The target is natural cytotoxicity triggering receptor 2-like, from Neognathae.

Target sequence: MELRALLLLPLCFPGLQAQSPDSEIRLSEGSTLYIHCPYTAQADYRQQKAWCRVRDGQCDLLVETMYPTQYPYPTRAAKGNVSIVDDPMHGTVSITMTNLQAEDSGTYSCVSRSYSYGYFLLRTLSLIVFK

Starting antibody Fv, with each chain numbered sequentially: VH: QVQLVQSGAEVKKPGASVKVSCKASGYTSDYDYLSWVRQAPGQGIEWMGWIKVDGGDSNYAQKVQGRVTMTTDRSTSTAYMDLRSLRSDDTAVYYCARIGSKFNVNEGFSTTTIVWGQGTTVTVSS VL: DVVMTQSPLSLPVTLGQPASISCRSSQSLVHSNGYTFLNWFQQRPGQSPRRLIYKASDRDSGVPDRFSGSGSGTDFTLKISRVEAEDVGFYYCMQVLEEPLTFGGGTKVEIK

Co-folded model of the target and the binder:
Amino acid sequence: MELRALLLLPLCFPGLQAQSPDSEIRLSEGSTLYIHCPYTAQADYRQQKAWCRVRDGQCDLLVETMYPTQYPYPTRAAKGNVSIVDDPMHGTVSITMTNLQAEDSGTYSCVSRSYSYGYFLLRTLSLIVFK
Amino acid sequence: QVQLVQSGAEVKKPGASVKVSCKASGYTSDYDYLSWVRQAPGQGIEWMGWIKVDGGDSNYAQKVQGRVTMTTDRSTSTAYMDLRSLRSDDTAVYYCARIGSKFNVNEGFSTTTIVWGQGTTVTVSS
Amino acid sequence: DVVMTQSPLSLPVTLGQPASISCRSSQSLVHSNGYTFLNWFQQRPGQSPRRLIYKASDRDSGVPDRFSGSGSGTDFTLKISRVEAEDVGFYYCMQVLEEPLTFGGGTKVEIK
């Protein structure tokens, strides 16, 4: 195993868990992206979840679930061709992006959001939409 | 860059209500949350809750749940905290705080930034 | 609720000497991602709180390097390496892992 791969997965070193995209997904124009973002941390069950486009290290928010009022009921949101469902019973966030265009290519993150400590990264991916 | 200016001191009787304002000026687009805390004389700081400045979501501390309403007015960049059914132990300095966060993909989470108002003294006495 | 306990309640110090403030939480403040969600605040007399330290050990912007935070799990320390006159006031630890957010009882730092 290469030393480089070992340095990319150092769970014992906070801050060294620099979040490279977990995967690269390639889809043709008009396709639908389906993504699951699992979480197990107890602090995340009652937090809003969001899907954002990452530009210059910043989260450009696309959709965010409502603040949950009754755990463990699912929460959801949709805006345009993007929808999000948070299922705290199973600890997963599901994202759908329909009718993909080449301009949708980019880096995306699924995050847990708290006002007091900001965003937690759940999953990051690179999306390539080709003609 | 962001400044928060709160309304002036209030003197109230038990059973009354108070509405404290918190007006923001400067660049505010990165500061999505507004929180209220209070500090009774000679006591520590107590968190009261938060509201998103674009409306929609809020969460109140259990001790004040049912007596507090937090609102925003985007046209004036002003937030309000309305505390009803006042008791003498509500005597405190009330602070608003505007909270923003910056996402950092390399750290796996963001950090927050905080800007405070100057405080509003509310005195509840018979 | 997470209980935050500070000591000492009062800390008289000599100018130019170090000061140390302890904070203990009733449960671990470590999130599953490995970071610790403990803040330290300074409140000078008649002023709003000012955050000094976040994530237990990170200095906030504009905070002098004489302030440092340390600790893990449930036990935390704020240190001032050389106390200056402007450091007089109250110091609070605050946990930001779980709502309701809770503060320690405070430590009054004063020059003797």
């Amino acid at each position: 195993m290469e030393l480089r791969a070992l340095l990319l997965l150092p769970l014992c070193f906070p801050g060294l868990q620099a979040q490279s995209p977990d995967s690269e997904i390639r889809l043709s124009e008009g396709s639908t992206l389906y993504i699951h973002c699992p979480y197990t941390a107890q602090a995340d069950y009652r937090q809003q979840k969001a899907w954002c486009r990452v530009r210059d290290g910043q989260c450009d928010l696309l959709v965010e679930t409502m603040y949950p009022t009754q755990y463990p009921y699912p929460t959801r949101a949709a805006k345009g061709n993007v929808s999000i469902v948070d299922d705290p019973m199973h600890g997963t966030v599901s994202i759908t992006m329909t009718n993909l265009q080449a301009e949708d290519s980019g880096t995306y993150s699924c995050v847990s959001r708290s006002y007091s400590y900001g965003y937690f990264l759940l999953r990051t991916l690179s999306l390539i939409v080709f003609k | 860059q962001v400044q928060l200016v709160q309304s002036g001191a209030e003197v109230k009787k038990p059973g009354a209500s108070v509405k404290v304002s918190c007006k923001a000026s400067g660049y505010t687009s990165d500061y999505d949350y507004l929180s209220w805390v209070r500090q009774a004389p000679g006591q520590g700081i107590e968190w009261m809750g938060w509201i998103k400045v674009d409306g929609g979501d809020s969460n109140y501390a259990q001790k004040v749940q049912g007596r507090v309403t937090m609102t925003t007015d985007r046209s004036t960049s002003t937030a309000y905290m309305d505390l009803r059914s006042l008791r003498s132990d509500d005597t405190a300095v009330y602070y608003c705080a505007r909270i923003g966060s910056k996402f950092n993909v390399n750290e796996g989470f963001s950090t927050t930034t905080i800007v405070w108002g100057q405080g509003t003294t509310v005195t509840v006495s018979s | 609720d997470v209980v935050m306990t500070q000591s000492p309640l009062s800390l008289p110090v000599t100018l130019g000497q170090p000061a140390s403030i302890s904070c203990r939480s009733s449960q671990s403040l470590v999130h599953s991602n490995g970071y610790t969600f403990l803040n330290w605040f300074q409140q000078r007399p008649g002023q709003s709180p000012r955050r000094l330290i976040y994530k237990a050990s990170d200095r906030d912007s504009g905070v002098p390097d004489r302030f440092s935070g340390s600790g893990s799990g449930t036990d935390f320390t704020l240190k001032i390496s050389r106390v200056e006159a402007e450091d007089v006031g109250f110091y609070y630890c605050m946990q930001v892992l779980e709502e309701p957010l809770t503060f320690g009882g405070g430590t009054k730092v004063e020059i003797k």

All structures and binding effects here are inferred by computation, not observed in experiments.

## Design 1

The first mutations are heavy-chain S35R and N104D. Ser35 only grazes target Tyr115, and Asn104 grazes target Gly57. Carrying both, the antibody is probably a far weaker binder than the starting design, which stays. No reliable pose emerges, so the contacts cannot explain the loss.

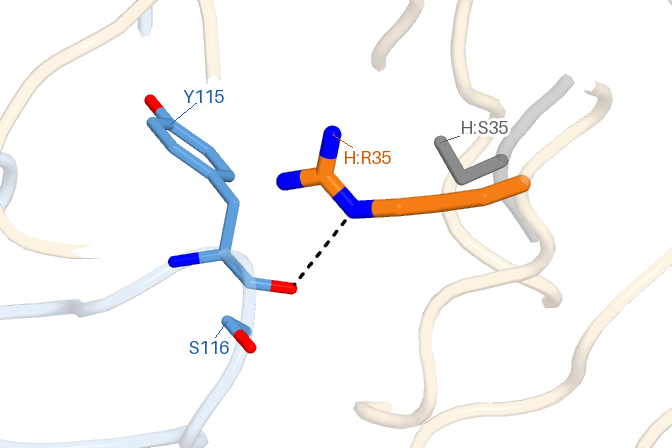
Heavy-chain S35R near target Tyr115 and Ser116, with the old side chain gray, the new one orange and target residues blue. Only one of the repeated predictions is pictured each time, with dashes for its possible hydrogen bonds; the text follows the consensus of the predictions, so the two can differ.

## Design 2

Next come heavy-chain W50V and F109Y with light-chain L101Q. Trp50 rests against target Tyr67 and Tyr115, Phe109 against Phe120, and Leu101 against Tyr115 and Ser116. Following these mutations, the antibody is predicted to bind more strongly, and this becomes the best design so far.

All three replacements keep those partners, and Gln101 adds a backbone hydrogen bond with target Tyr115. Heavy-chain Tyr33 switches its hydrogen bond from target Arg113 to Gln48. The smaller valine may let neighbors settle better, though no mutation can be credited alone.

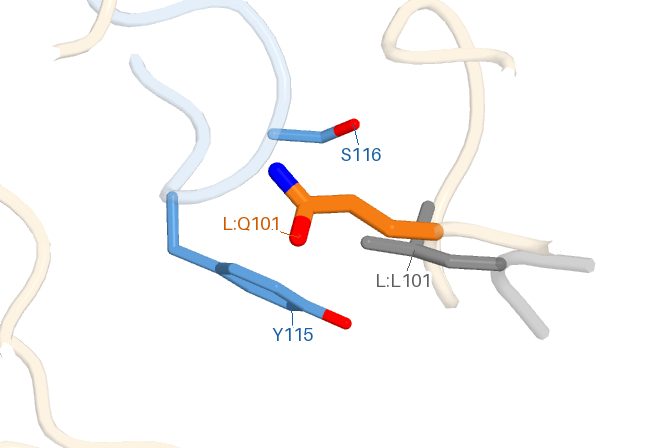
Light-chain L101Q beside target Tyr115 and Ser116.

## Design 3

This design combines heavy-chain D32Y and Y109D with light-chain F37A. Asp32 forms a salt bridge with target Arg113, Tyr109 leans on target Phe120, and Phe37 meets Tyr117 and Phe120. The predicted result is a large setback, so design 2 stays.

The pose shifts, Tyr32 hardly reaches Arg113, and neither Asp109 nor Ala37 holds a steady contact. Removing two rings from the target's aromatic patch is a plausible cause.

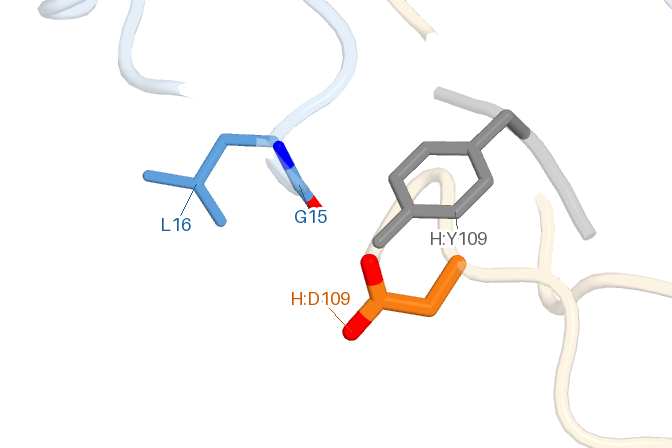
Heavy-chain Y109D with target Gly15 and Leu16, the old binder overlaid on the new pose.

## Design 4

The heavy chain takes D57T, N59L and S110H. Asp57 lies against target Tyr67, which Asn59 just brushes, while Ser110 hydrogen-bonds to the backbone of target Tyr119. Computed binding decreases relative to design 2, and the mutations are dropped.

His110 still touches Tyr119 but loses the hydrogen bonds, and Thr57 and Leu59 make only glancing contacts. A bulkier residue at 110 may sit poorly against the target strand.

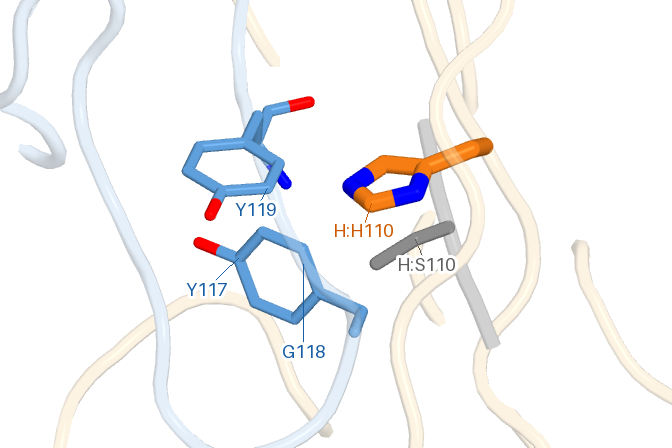
Heavy-chain S110H alongside target Tyr117, Gly118 and Tyr119.

## Design 5

Here the mutations are heavy-chain D57S and E107T. Asp57 contacts target Tyr67, and Glu107 has no stable partner. When you put both into design 2, predicted affinity rises, giving a new best design so far.

Ser57 hydrogen-bonds to Tyr67's backbone, which a small hydroxyl side chain may reach easily, while Thr107 remains unengaged. Heavy-chain Tyr31 picks up target Leu61 and Arg113. Heavy-chain Asp32 loses its salt bridge, so that pairing looks dispensable.

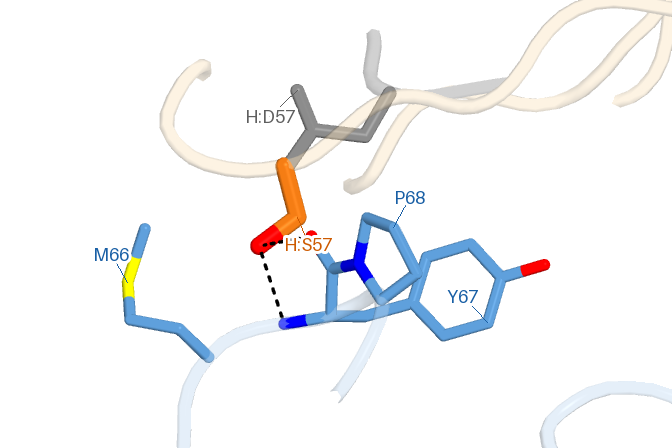
Heavy-chain D57S next to target Met66, Tyr67 and Pro68.

## Design 6

Heavy-chain I99V and F103A join light-chain F37L. Ile99 touches target Tyr115, Phe103 nestles among Cys59, Val111, Tyr119 and Leu121, and Phe37 meets Tyr117. With these mutations, the antibody is probably a weaker binder than design 5, which is kept.

Val99 and Leu37 retain their partners, but Ala103 reaches only Tyr119. The likeliest cost is leaving a hydrophobic patch uncovered.

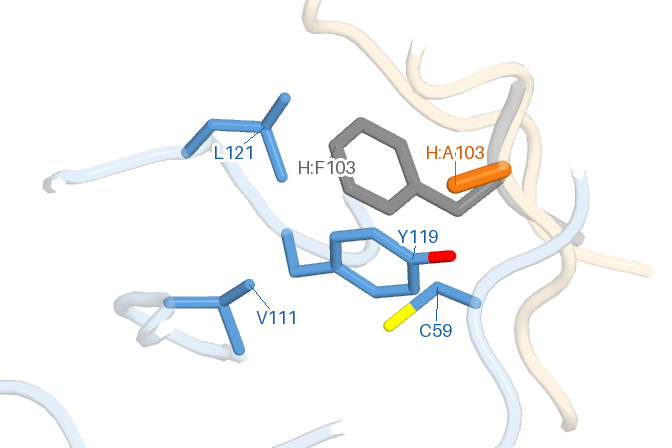
Heavy-chain F103A among target Cys59, Val111, Tyr119 and Leu121.

## Design 7

This pair is heavy-chain Y31W and light-chain N33K. Tyr31 lies along target Leu61, Val63 and Glu64, hydrogen-bonding to Leu62's backbone and, through its own backbone, to Arg113. Asn33 touches target Phe120. After these mutations, the antibody is expected to bind more strongly than design 5, and it becomes the best design so far.

Trp31 trades the Leu62 hydrogen bond for packing and keeps the rest. Lys33 stays against Phe120 and adds a salt bridge with target Asp44, its long chain and charged tip apparently suiting both. Either mutation could drive the gain.

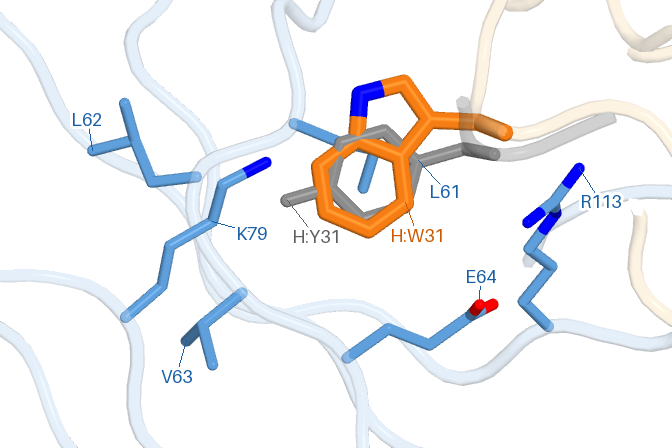
Heavy-chain Y31W with target Leu61 through Glu64, Lys79 and Arg113.

## Design 8

Now we have heavy-chain Y33H and S58R with light-chain E98L. Tyr33 hydrogen-bonds to target Gln48 and Glu64 and contacts Tyr67, Arg113 and Tyr115. Ser58 skims target Tyr67 and Pro68, and Glu98 forms a salt bridge with Arg46. In sum, the prediction is a setback, and design 7 stays.

His33 keeps only Tyr115, Arg58 remains peripheral, and Leu98 loses contact. The salt bridge to target Asp44 also goes. Histidine is probably too short to replace tyrosine, and leucine cannot pair with a charge.

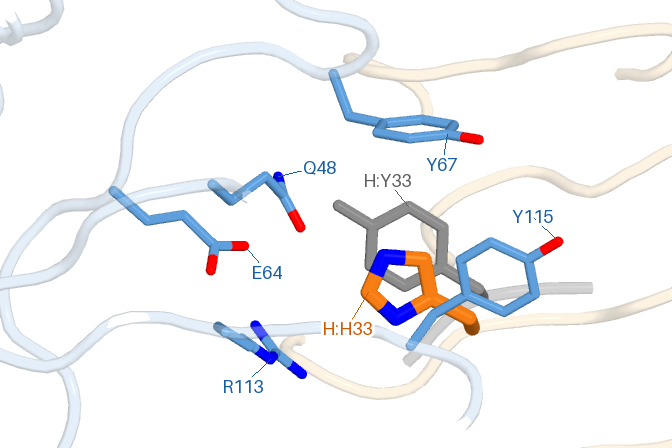
Heavy-chain Y33H amid target Gln48, Glu64, Tyr67, Arg113 and Tyr115.

## Design 9

The mutations are heavy-chain Y33F and S101D. Tyr33 has the same polar and aromatic partners as above, and Ser101 sits against target Tyr119. Modelled binding goes down relative to design 7, so neither is kept.

Phe33 holds Tyr67 and Tyr115 but loses Gln48, Glu64 and Arg113, suggesting that the hydroxyl matters. Asp101 still touches Tyr119, though its charge may also contribute to the loss.

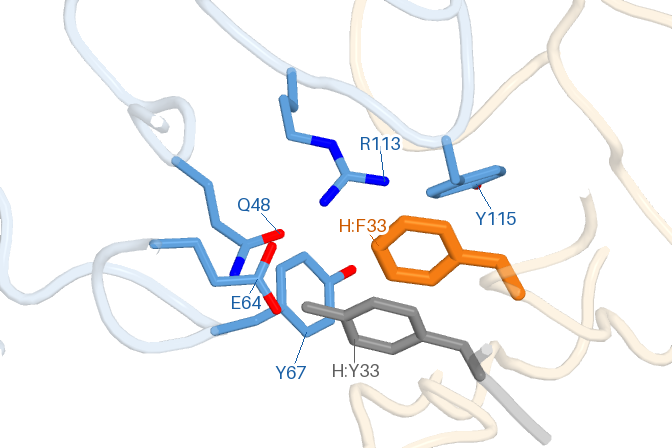
Heavy-chain Y33F with target Gln48, Glu64, Tyr67, Arg113 and Tyr115.

## Design 10

Heavy-chain S110Y comes with light-chain K33E and Y35F. Ser110 hydrogen-bonds to target Tyr119's backbone, Lys33 pairs with Asp44, and both Lys33 and Tyr35 touch Phe120. Put these into design 7 and predicted affinity falls, so they are discarded.

Tyr110 reaches Leu121 but gives up the hydrogen bond. Phe120 stays covered, but Glu33 places a negative charge near Asp44, probably turning attraction into repulsion.

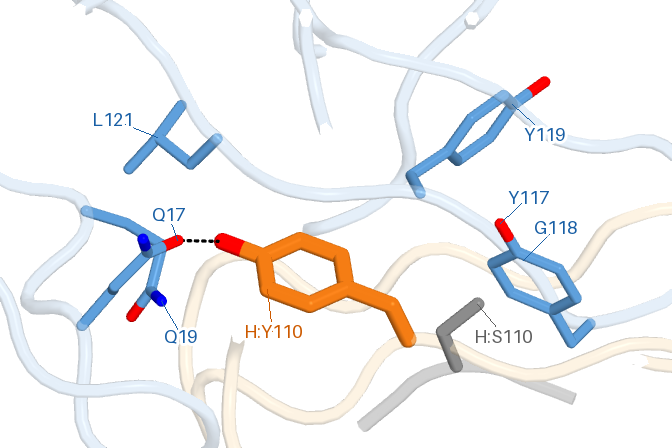
Heavy-chain S110Y near target Tyr117, Gly118, Tyr119 and Leu121.

## Design 11

This set is heavy-chain Y33K and F103Y plus light-chain E98Q. Tyr33 bridges target Gln48, Glu64 and nearby rings, Phe103 covers the patch around Val111, and Glu98 pairs with Arg46. Carrying them, the antibody is probably a much weaker binder than design 7, which stays.

The pose is too uncertain to read contacts from. Three well-connected residues change together, so the blame cannot be divided.

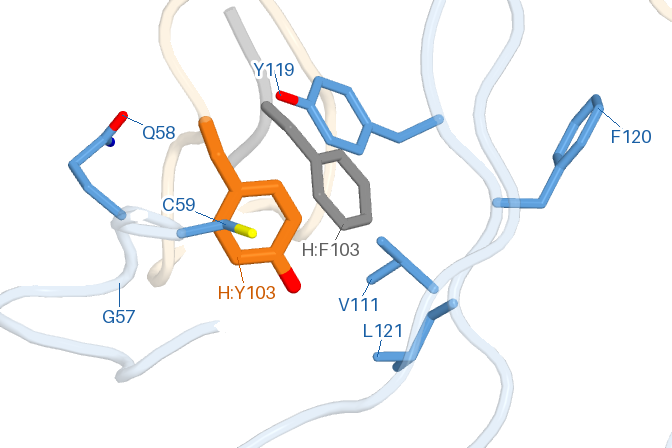
Heavy-chain F103Y overlaid on the earlier design's pose, with target Cys59, Val111, Tyr119 and Leu121.

## Design 12

The heavy chain receives V50P and S57T. Val50 contacts target Tyr67 and Tyr115, and Ser57 hydrogen-bonds to Tyr67's backbone. Following these mutations, the antibody is predicted to bind far more weakly than design 7, and both are dropped.

Pro50 keeps only Tyr115, Thr57 merely brushes Met66 and Tyr67, and heavy-chain Tyr33 also loses Tyr67. Proline may distort the local backbone, and threonine's extra methyl may hinder a close approach, as in design 4.

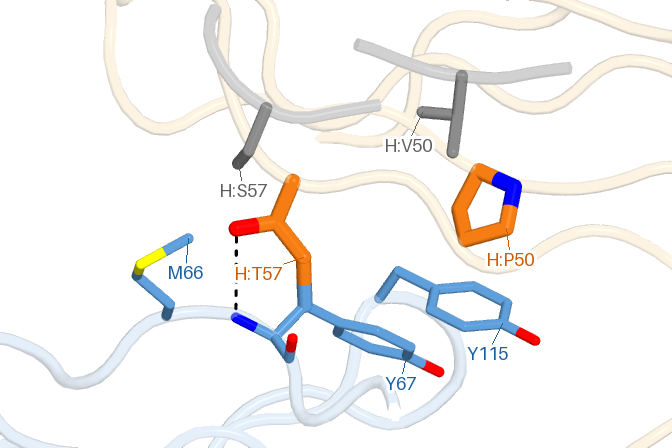
Heavy-chain V50P and S57T with target Met66, Tyr67 and Tyr115.

## Design 13

Two valines go in, heavy-chain K102V and S110V. Lys102 has no lasting target contact, while Ser110 hydrogen-bonds to target Tyr119's backbone. The computed verdict is a setback, leaving design 7 in place.

Val102 is also unengaged. Val110 makes a backbone-to-backbone bond with Tyr119 but has no hydroxyl to offer, and heavy-chain Phe103 loses target Val111. As with histidine and tyrosine, the loss may reflect a preference for small, polar serine at 110.

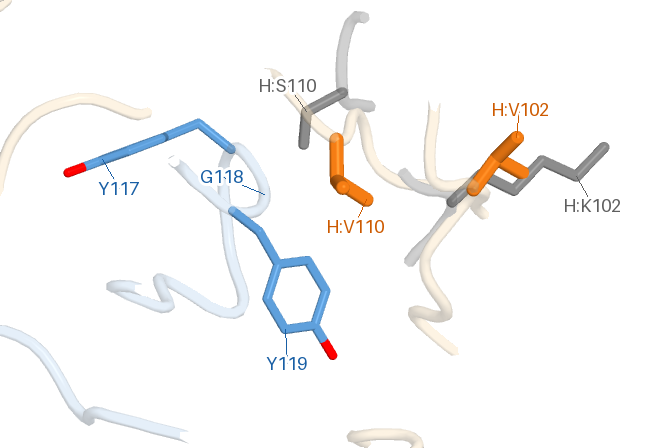
Heavy-chain S110V and K102V with target Tyr117, Gly118 and Tyr119.

## Design 14

Heavy-chain N104L accompanies light-chain H31I and Q101H. Asn104 grazes target Gly57 and Gln58, His31 rests against Tyr117 and Phe120, and Gln101 lightly touches Tyr115 and Ser116. Predicted binding decreases, so design 7 again stays.

Leu104 and His101 settle against Gln58 and Tyr115 respectively, while Ile31 keeps only Phe120. Losing the ring beside Tyr117 may outweigh those gains, but the contacts do not settle it.

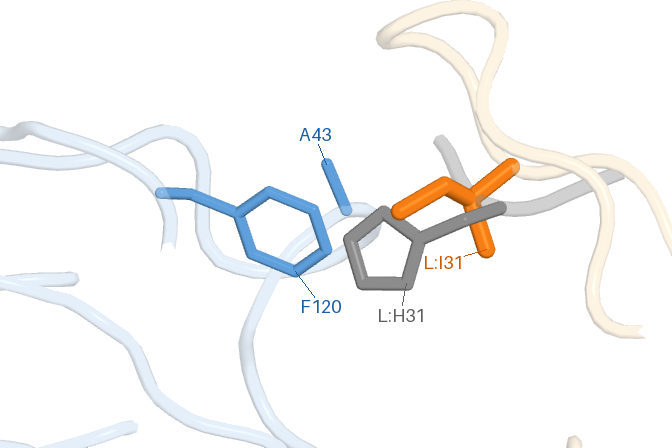
Light-chain H31I with target Ala43 and Phe120, the old binder overlaid on the new pose.

## Design 15

The mutations here are heavy-chain W31F and T112P. Trp31 covers target Leu61 through Glu64, with a backbone hydrogen bond to Arg113, and Thr112 touches Tyr117. When you put both into design 7, predicted affinity rises, and they are kept.

Phe31 preserves the tryptophan's contacts, and Pro112 adds target Gly118. Heavy-chain Gly100 gains a backbone hydrogen bond to target Arg113, and heavy-chain Lys102 a salt bridge with Asp60. Proline may steady CDR-H3 in a useful shape, though its effect is not isolated.

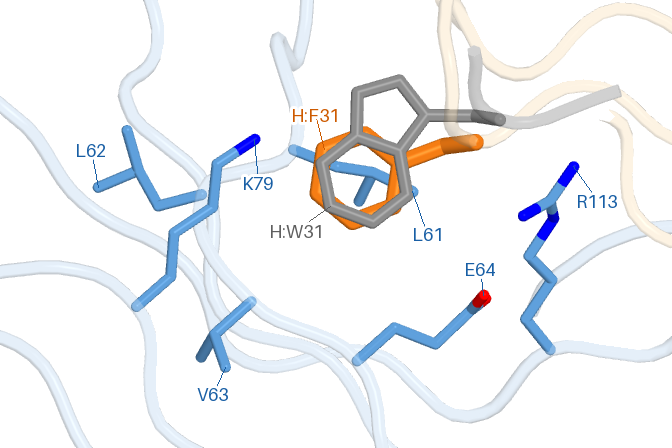
Heavy-chain W31F with target Leu61 through Glu64, Lys79 and Arg113.

## What the predictions favor

Design 15 is the best overall, with a confidently modelled interface and far stronger predicted binding than the start. It carries heavy-chain Y31F, W50V, D57S, E107T, F109Y and T112P, and light-chain N33K and L101Q.

Final sequence: VH: QVQLVQSGAEVKKPGASVKVSCKASGYTSDFDYLSWVRQAPGQGIEWMGVIKVDGGSSNYAQKVQGRVTMTTDRSTSTAYMDLRSLRSDDTAVYYCARIGSKFNVNTGYSTPTIVWGQGTTVTVSS VL: DVVMTQSPLSLPVTLGQPASISCRSSQSLVHSKGYTFLNWFQQRPGQSPRRLIYKASDRDSGVPDRFSGSGSGTDFTLKISRVEAEDVGFYYCMQVLEEPQTFGGGTKVEIK

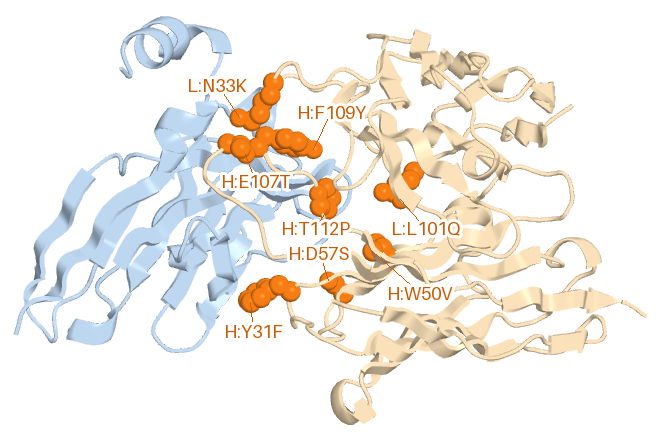
The final complex, with the target pale blue, the binder pale orange and side chains that differ from the start as orange spheres.

On the heavy chain, the predictions favor a hydrophobic ring at 31 over target Leu61 to Glu64, tyrosine at 33 by Tyr67, Arg113 and Tyr115, and phenylalanine at 103 against Cys59, Val111 and Tyr119. Compact residues suit the rest: valine at 50, serine at 57 and 110 beside the target backbone, and proline at 112.

Target Tyr117 and Phe120 appear to want rings around them, supplied by heavy-chain Tyr109 and light-chain His31 and Phe37. Complementary charges complete the interface, with light-chain Lys33 facing target Asp44, light-chain Glu98 facing Arg46, and heavy-chain Lys102 facing Asp60.

The predictions argue against stripping those rings, putting a negative charge near target Asp44, enlarging heavy-chain Ser57 or Ser110, and placing proline at heavy-chain 50. Because every design changes several residues, each preference remains an inference.